Nanobody replacements against a SirA family protein from Ferroglobus

The target is a SirA family protein from Ferroglobus: MEADKILDLSGEVCPVTAIKTRAEFNKLREGETLKVVFTSKKSAESVAAEFRKNLVKAYVDGNKYVLILKR

The starting nanobody, numbered sequentially like the target and not by an antibody scheme: QVQLVESGGGLVQAGDSLRLSCAASGLLFFMYDLGWFRQAPGREREFVASIDYNGGKKYGTDSVKGRFAISRDNAKNTMYLQMNSLKPEDTAVYYCAAGVGLDPSGTADYWGQGTQVTVSS

Modelled complex:
Amino acid sequence: MEADKILDLSGEVCPVTAIKTRAEFNKLREGETLKVVFTSKKSAESVAAEFRKNLVKAYVDGNKYVLILKR
Amino acid sequence: QVQLVESGGGLVQAGDSLRLSCAASGLLFFMYDLGWFRQAPGREREFVASIDYNGGKKYGTDSVKGRFAISRDNAKNTMYLQMNSLKPEDTAVYYCAAGVGLDPSGTADYWGQGTQVTVSS
Repeated sequence: MEADKILDLSGEVCPVTAIKTRAEFNKLREGETLKVVFTSKKSAESVAAEFRKNLVKAYVDGNKYVLILKR
Repeated sequence: QVQLVESGGGLVQAGDSLRLSCAASGLLFFMYDLGWFRQAPGREREFVASIDYNGGKKYGTDSVKGRFAISRDNAKNTMYLQMNSLKPEDTAVYYCAAGVGLDPSGTADYWGQGTQVTVSS
């Protein structure tokens, strides 16, 4: 799924994944989307739970976990 | 690729039970609300039951609520529908659905291909 902005967190773990996701999410304008890519399933799950209200999609792409968030 | 695959349908007699399964792949399953919908020939798709990501359940009618039970197993990426005391009016194609914010109106991100349930009198 295409998004307005992309944040690749491959190789990162909590809490860095949550900190960086919040920072990039807060930069979005209303209606903009952010694609966040993880290699850690636990990090993807934790971030998805935190951003549940803005979560559009959460899927697996090979060995990566992808969230689509919308401001 | 996200896939939802239903199984467990078939031909049964009134009063019998069936258990439907919906196996999911390609998504972070535990974050999704899940549901069962059904469609009989010539009718609109009908909400049967849903289970949200926290385990909260909804049923479409009082008749279904007393006879059907929805459940999920996040470790197996699978949702179930236990159907007891089946009646001929339960005959339909049953579809599983998944979405963030799934509701009884039938808005969902993903749909399965369906499994036929036929209940003879």

Every verdict on binding here is computed from a predicted structure, and neither structures nor outcomes are measured.

Q: What is the predicted impact of L28W+V100Y on the nanobody's binding strength?

A: Predicted binding strength falls sharply. In the starting design, binder Leu28 in CDR1 shares a backbone hydrogen bond with target Ala58 and rests against Ala58 and Tyr65, while binder Val100 in CDR3 lies on target Leu55 and Val56. The variant cannot be placed reliably. The aromatic rings may be too bulky, but neither can be blamed individually.

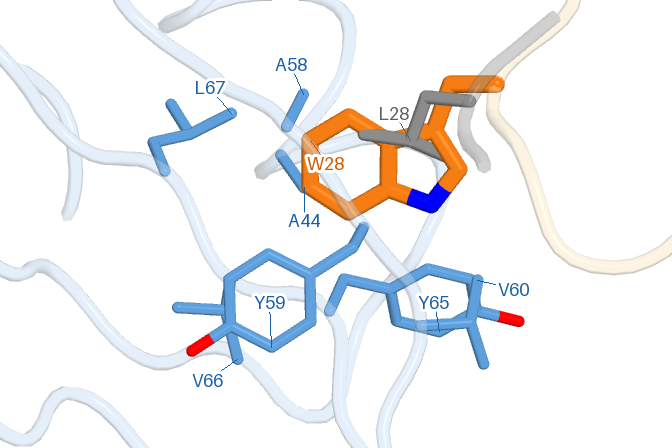
L28W, with the old side chain gray, the new one orange, and target residues including Ala58 and Tyr65 blue. Only one of the repeated predictions is pictured each time, with dashes for its possible hydrogen bonds; some don't hold up in repeat predictions, and the text doesn't count them.

Q: Should L27I+Y32E+D109E be considered a gain-of-binding variant?

A: No, it is predicted to lose binding, and no dependable binding mode emerges. Binder Leu27 and Asp109 only graze the target in the incumbent, whereas Tyr32 presses against target Ala58 and hydrogen-bonds to its backbone. Losing that tyrosine is a plausible cause, though the replacements are not separated.

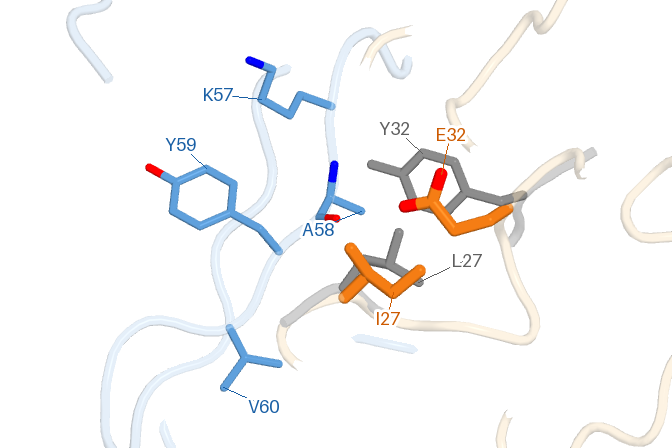
L27I+Y32E beside target Lys57, Ala58, Tyr59 and Val60.

Q: Can you tell me if V100I+G101R compromises binding?

A: It doesn't; it strengthens predicted binding, and this variant becomes the incumbent. Binder Ile100 keeps valine's contact with target Leu55 and adds a backbone hydrogen bond to target Arg52. Where Gly101 hardly reaches the target, Arg101 hydrogen-bonds to the backbone of target Arg52, Lys53 and Leu55. The added bonds may outweigh repulsion between the arginines, but the credit belongs to the pair.

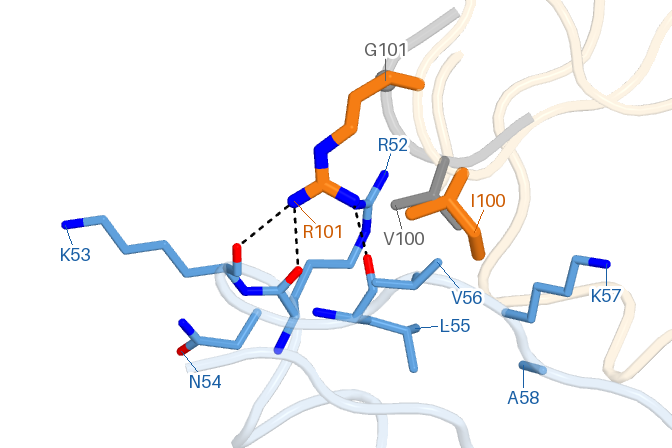
V100I+G101R with target Arg52, Lys53, Leu55 and Val56.

Q: Does G26D+L27D+Y110H compromise recognition of the target?

A: Yes, predicted recognition is severely compromised. Binder Asp27 gains a salt bridge to target Lys41 and a hydrogen bond to target Tyr65, but the nanobody shifts. Binder positions 26 and 28 lose their backbone bonds to target Val60 and Ala58, and position 110 loses its faint contact with target Lys57. The new polar contacts apparently cannot replace backbone pairing along the target strand.

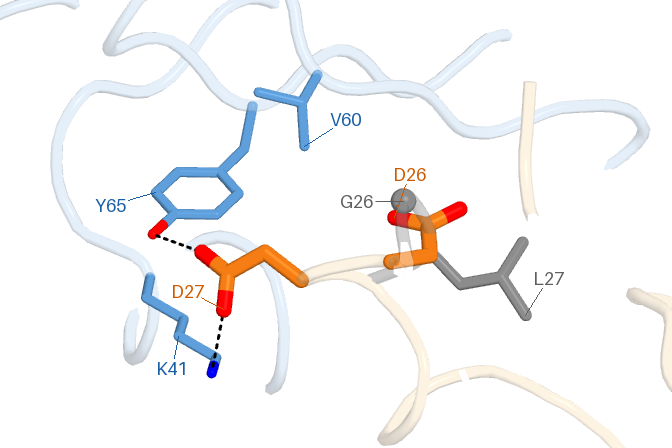
G26D+L27D near target Lys41, Val60 and Tyr65, with the old binder overlaid on the new pose.

Q: Is binding to the target worse or better with Y53R?

A: Worse, by prediction. Binder Tyr53 in CDR2 lies against target Arg52. Arginine keeps that contact but brings a positive charge next to another, probably a poor exchange for an aromatic ring, which pairs well with a cation.

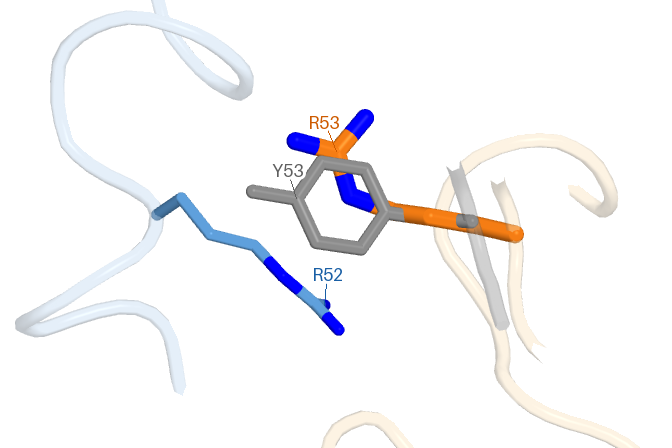
Y53R next to target Arg52.

Q: What impact does F30S have on binding strength?

A: Predicted binding strength increases greatly, and F30S is carried forward. Binder Phe30 leans on target Glu45, a helix residue, whereas Ser30 hydrogen-bonds to it. A small hydroxyl likely suits the carboxylate better than a nonpolar ring does. Binder Met31 also adjusts, trading its packing against target Arg52 and Leu55 for a backbone hydrogen bond to Arg52.

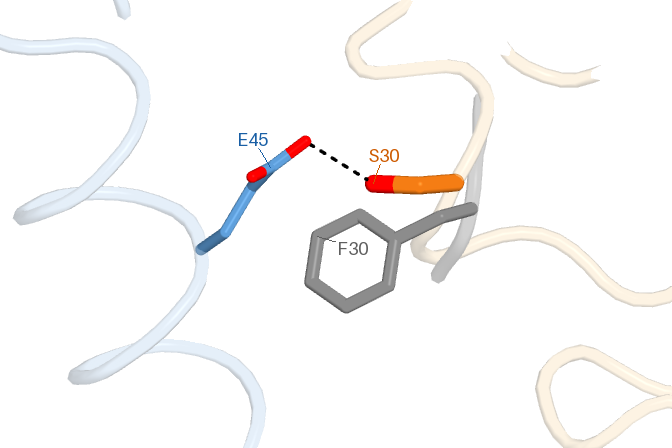
F30S next to target Glu45.

Q: Should M31W count as a gain-of-binding variant?

A: No, it shows a large predicted loss. Binder Met31 sits against target Glu45 and Ala48, with its backbone bonded to target Arg52. Trp31 hydrogen-bonds to Glu45 and spreads over target Ala48, Ala49, Arg52 and Leu55, but the backbone bond disappears and binder Leu28 loses contact with target Ala44 and Glu45. The large ring seems to gain surface at the expense of the loop's fit.

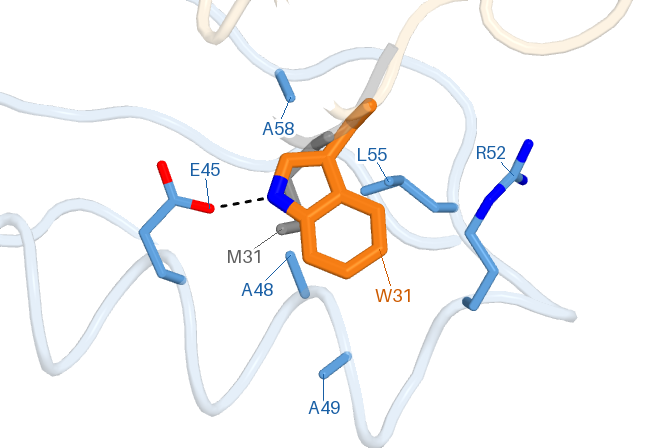
M31W among target Glu45, Ala48, Ala49, Arg52 and Leu55.

Q: Can you tell me if Y53S+I100S+Y110R compromises binding?

A: Yes, predicted binding is badly compromised, with no trustworthy placement. The serines remove the bulk that binder Tyr53 sets against target Arg52 and Ile100 against target Leu55, while Arg110 adds positive charge at a position near target Lys57. Any of these could contribute.

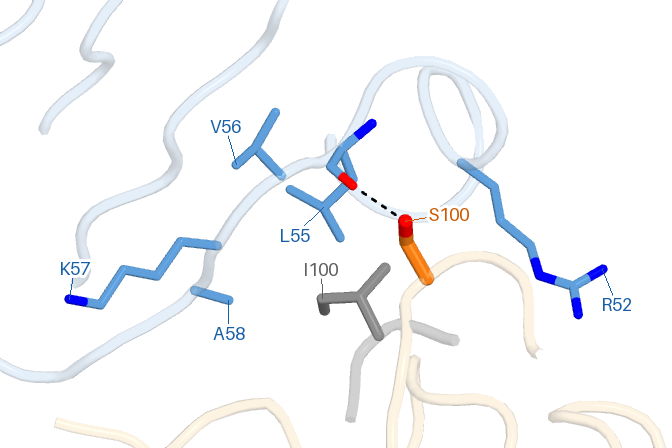
I100S with target Arg52, Leu55, Val56 and Lys57.

Q: Does G99A compromise recognition of the target?

A: No, predicted recognition is essentially unaffected, and the incumbent stays. Neither glycine nor alanine at binder position 99 makes a lasting target contact, which may explain the tolerance. Binder Ile100 picks up target Lys57 without evident benefit.

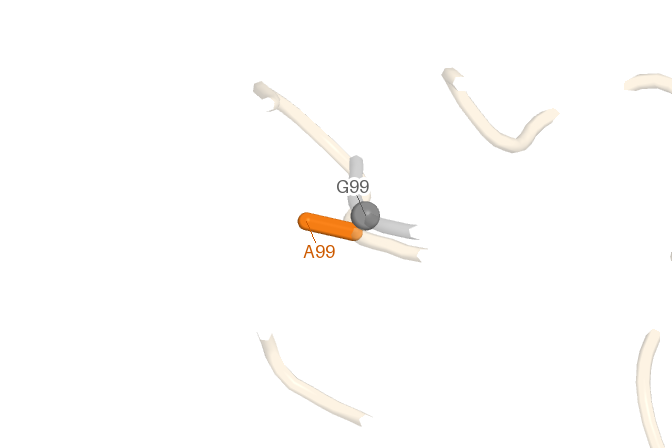
G99A, with no target residue near enough to be drawn.

Q: Is binding worse or better with Y32W?

A: Neither; predicted binding is about the same, so Tyr32 is kept. Binder Trp32 preserves both the packing against target Ala58 and the hydrogen bond to its backbone, and it joins Ile100 in touching target Lys57. Either aromatic side chain can donate a hydrogen bond, and they appear to do the same job.

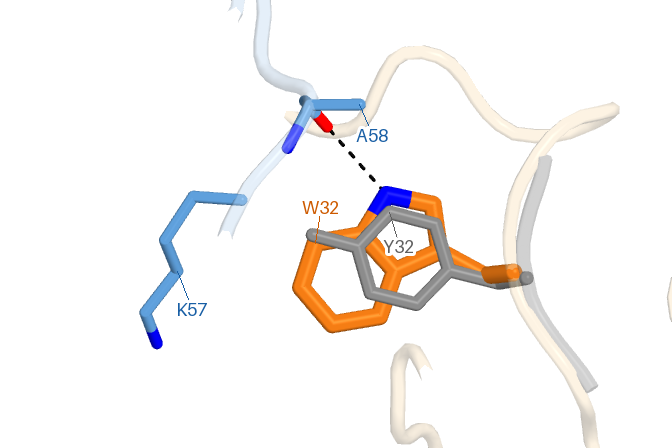
Y32W beside target Lys57 and Ala58.

Q: How does L27K affect binding strength?

A: Predicted binding strength drops steeply. Binder Leu27 only skims target Ala58, Tyr59 and Val60, while Lys27 meets target Tyr65 and makes a backbone hydrogen bond to target Lys41. Binder Leu28 trades target Lys41 and Ala44 for Tyr59 and Val60, and binder Gly26 loses its backbone bond to Val60. A residue with little direct contact may thus still keep its loop aligned.

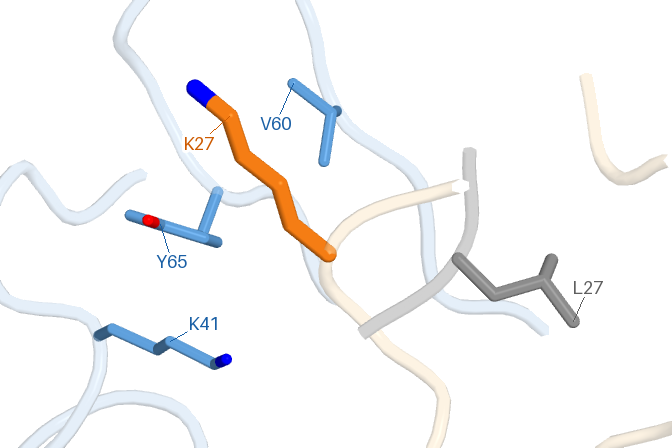
L27K near target Lys41, Val60 and Tyr65, with the old binder overlaid on the new pose.

Q: Is Y32E+R101A a gain-of-binding variant?

A: No, it is expected to lose binding. Binder Glu32 scarcely reaches target Ala58, giving up tyrosine's packing and hydrogen bond, and Ala101 lacks arginine's bond to the backbone of target Arg52. Either loss could matter, and a new contact between binder Ile100 and target Lys57 does not compensate.

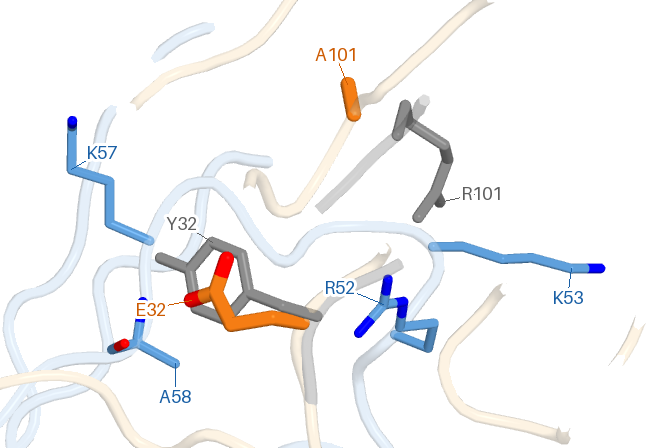
Y32E+R101A with target Arg52, Lys53, Lys57 and Ala58.

Q: Can you tell me if L28I+M31L+D33N compromises binding?

A: It doesn't; modelled binding strengthens, making this the new incumbent. Binder Ile28 keeps the backbone bond to target Ala58 and the packing against Ala58 and Tyr65, leaving the target helix at Lys41, Ala44 and Glu45 for strand residue Tyr59. Binder Leu31 retains methionine's contacts and adds target Ala58. Binder Asn33 gives up aspartate's salt bridge to target Arg52, so that bridge is dispensable in this combination. Closer nonpolar packing on the strand may explain the gain, but no replacement is tested alone.

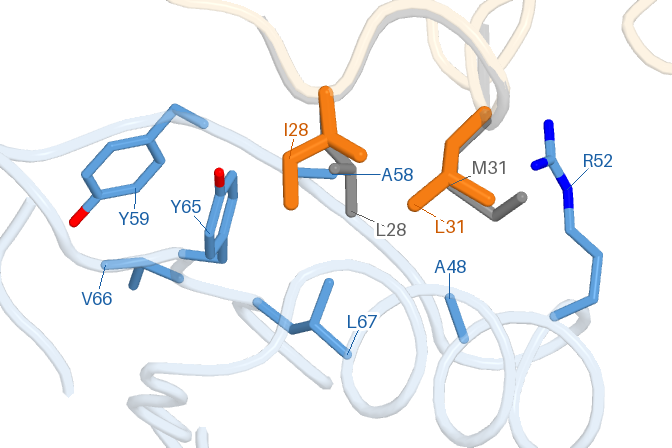
L28I+M31L among target Ala48, Arg52, Ala58, Tyr59 and Tyr65.

Q: Does Y32D compromise recognition of the target?

A: Yes, predicted recognition is compromised. Binder Asp32 makes no stable contact where tyrosine holds target Ala58. The damage spreads: binder Ile28 loses its backbone bond to Ala58, Leu31 its packing there, and Arg101 its bond to the backbone of target Arg52. Since tryptophan is tolerated, an aromatic ring here probably supports the surrounding interface.

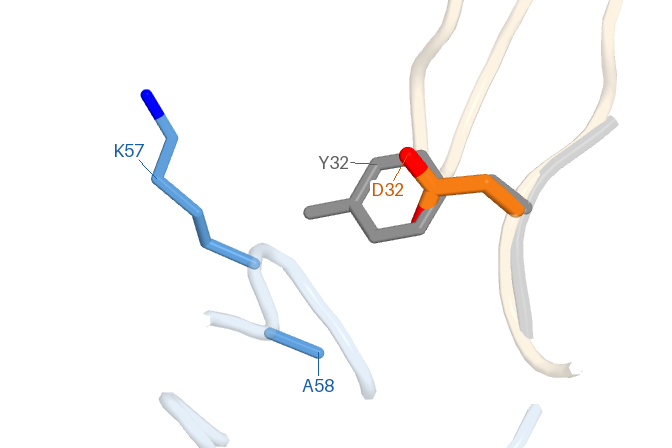
Y32D beside target Lys57 and Ala58.

Q: Is binding to the target worse or better with G26F+L27Y?

A: Much worse, by prediction. Binder Phe26 keeps glycine's backbone bond to target Val60, and Tyr27 settles against target Tyr59, which leucine only brushes. The contacts do not explain this loss.

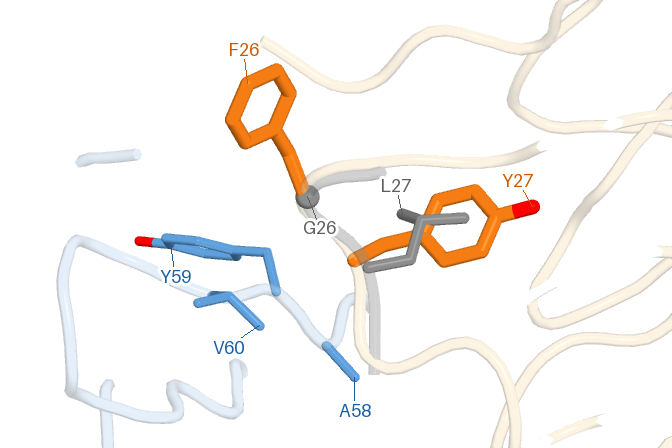
G26F+L27Y along target Ala58, Tyr59 and Val60.

Q: What is the impact of Y110F on binding strength?

A: Computed binding strength is about the same, and the incumbent keeps Tyr110. Either ring at this binder position makes only glancing contact with target Lys57, so the hydroxyl seems to contribute little.

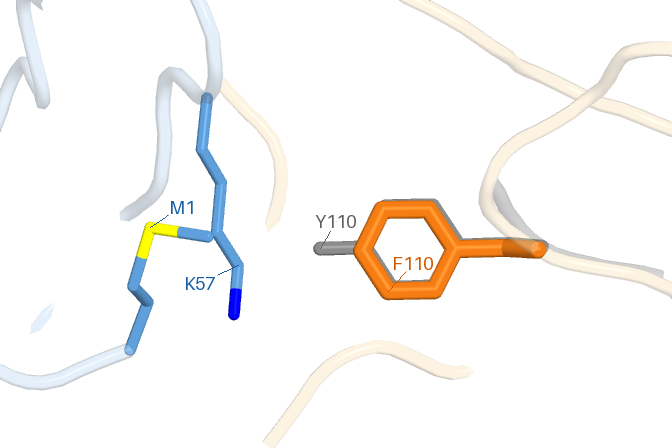
Y110F near target Met1 and Lys57.

Q: Should L31K+Y53I be considered a gain-of-binding variant?

A: No, it loses heavily in predicted binding and has no reliable placement. Binder Leu31 nestles against target Glu45, Ala48 and Ala58, a partly nonpolar site that may accommodate lysine's charge poorly despite the glutamate. Y53I also removes the ring lying against target Arg52. Their separate effects are unknown.

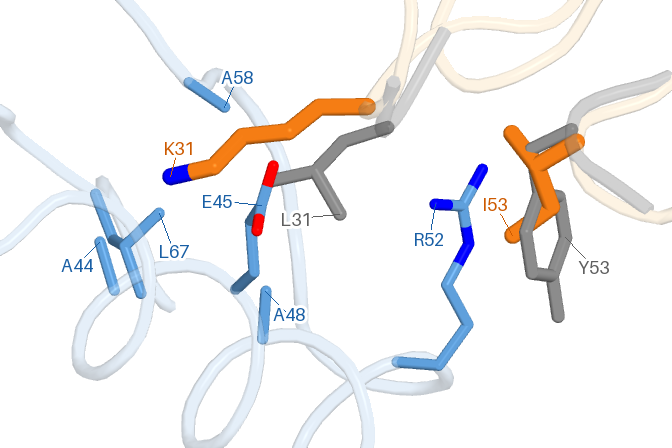
L31K+Y53I overlaid on the earlier design's pose, with target Glu45, Ala48, Arg52 and Ala58.

Q: Can you tell me if I28S compromises binding?

A: Yes, predicted binding suffers greatly. Binder Ser28 loses isoleucine's packing against target Ala58, Tyr59 and Tyr65, along with the backbone bond to Ala58, leaving only faint contacts. Binder Leu31 also parts from target Ala48, and Ile100 from target Val56. A hydrophobic side chain here seems to hold the backbone where it can pair with the strand.

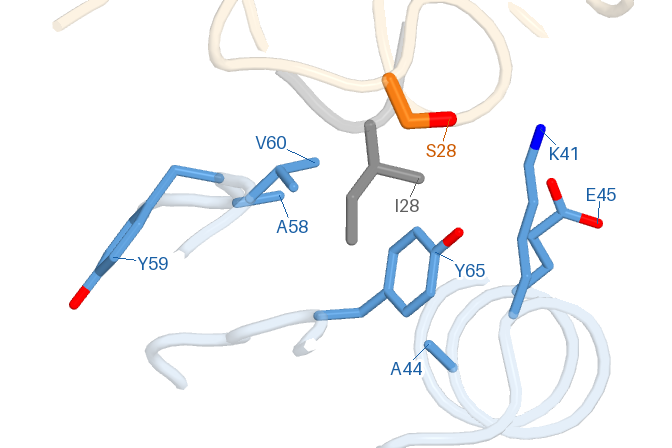
I28S among target Lys41, Glu45, Ala58, Tyr59 and Tyr65.

Q: Does L27Q+Y32R+N33K compromise recognition of the target?

A: Yes, predicted recognition is far poorer, and no convincing complex emerges. Binder Leu27 and Asn33 touch the target only lightly in the incumbent, while Tyr32 holds target Ala58. The variant removes that ring and adds positive charges at positions near target Arg52 and Lys57. Repulsion, lost packing and disturbance at position 27 are all possible causes.

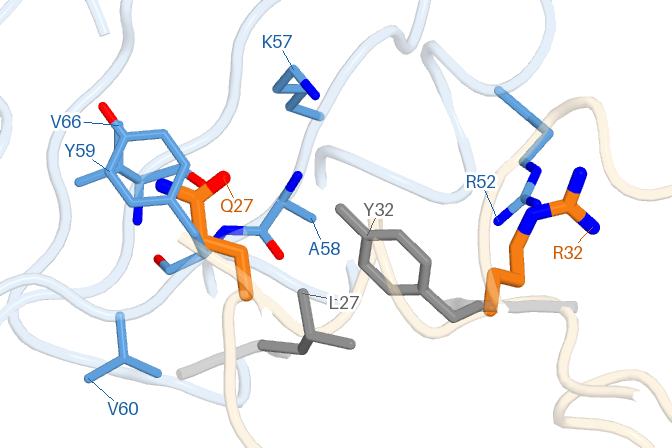
L27Q+Y32R overlaid on the earlier design's pose, with target Arg52, Lys57, Ala58 and Tyr59.

The best design overall carries L28I+F30S+M31L+D33N+V100I+G101R and is predicted, with a confidently modelled interface, to bind far better than the start: QVQLVESGGGLVQAGDSLRLSCAASGLIFSLYNLGWFRQAPGREREFVASIDYNGGKKYGTDSVKGRFAISRDNAKNTMYLQMNSLKPEDTAVYYCAAGIRLDPSGTADYWGQGTQVTVSS

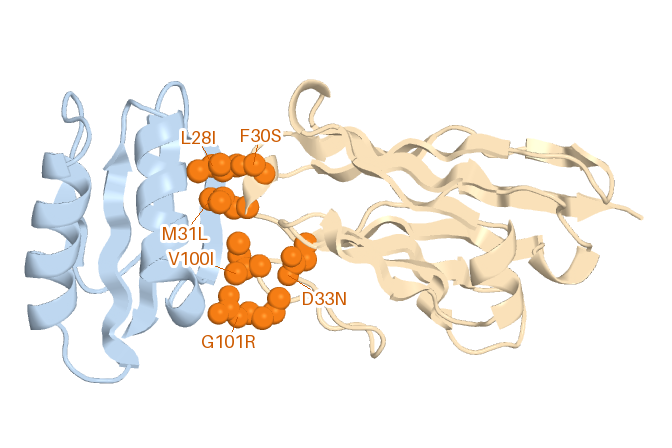
The final complex, with the target pale blue, the binder pale orange, and side chains that differ from the start as orange spheres.

The predictions favor a binder whose CDR1 pairs with the target strand, through backbone bonds from Gly26 to target Val60 and from position 28 to target Ala58. They favor medium-sized hydrophobic side chains at binder positions 28 and 31, with isoleucine and leucine in the best combination, and an aromatic hydrogen-bond donor, tyrosine or tryptophan, at 32. Serine at binder position 30, facing target Glu45, gives the clearest gain from a single replacement. Around target Arg52 and Leu55, they favor binder Tyr53 and the pair Ile100 and Arg101, which supplies packing and hydrogen bonds involving the backbone. Binder positions 99 and 110 tolerate the conservative replacements tried.

The predictions argue against serine at binder position 28, tryptophan at 31, an acid at 32 and arginine at 53. Gly26 and Leu27 are best left alone, since every variant altering either fares worse, although only L27K is tested by itself. Above all, the predictions disfavor extra side-chain contacts that come at the cost of backbone pairing with the target strand.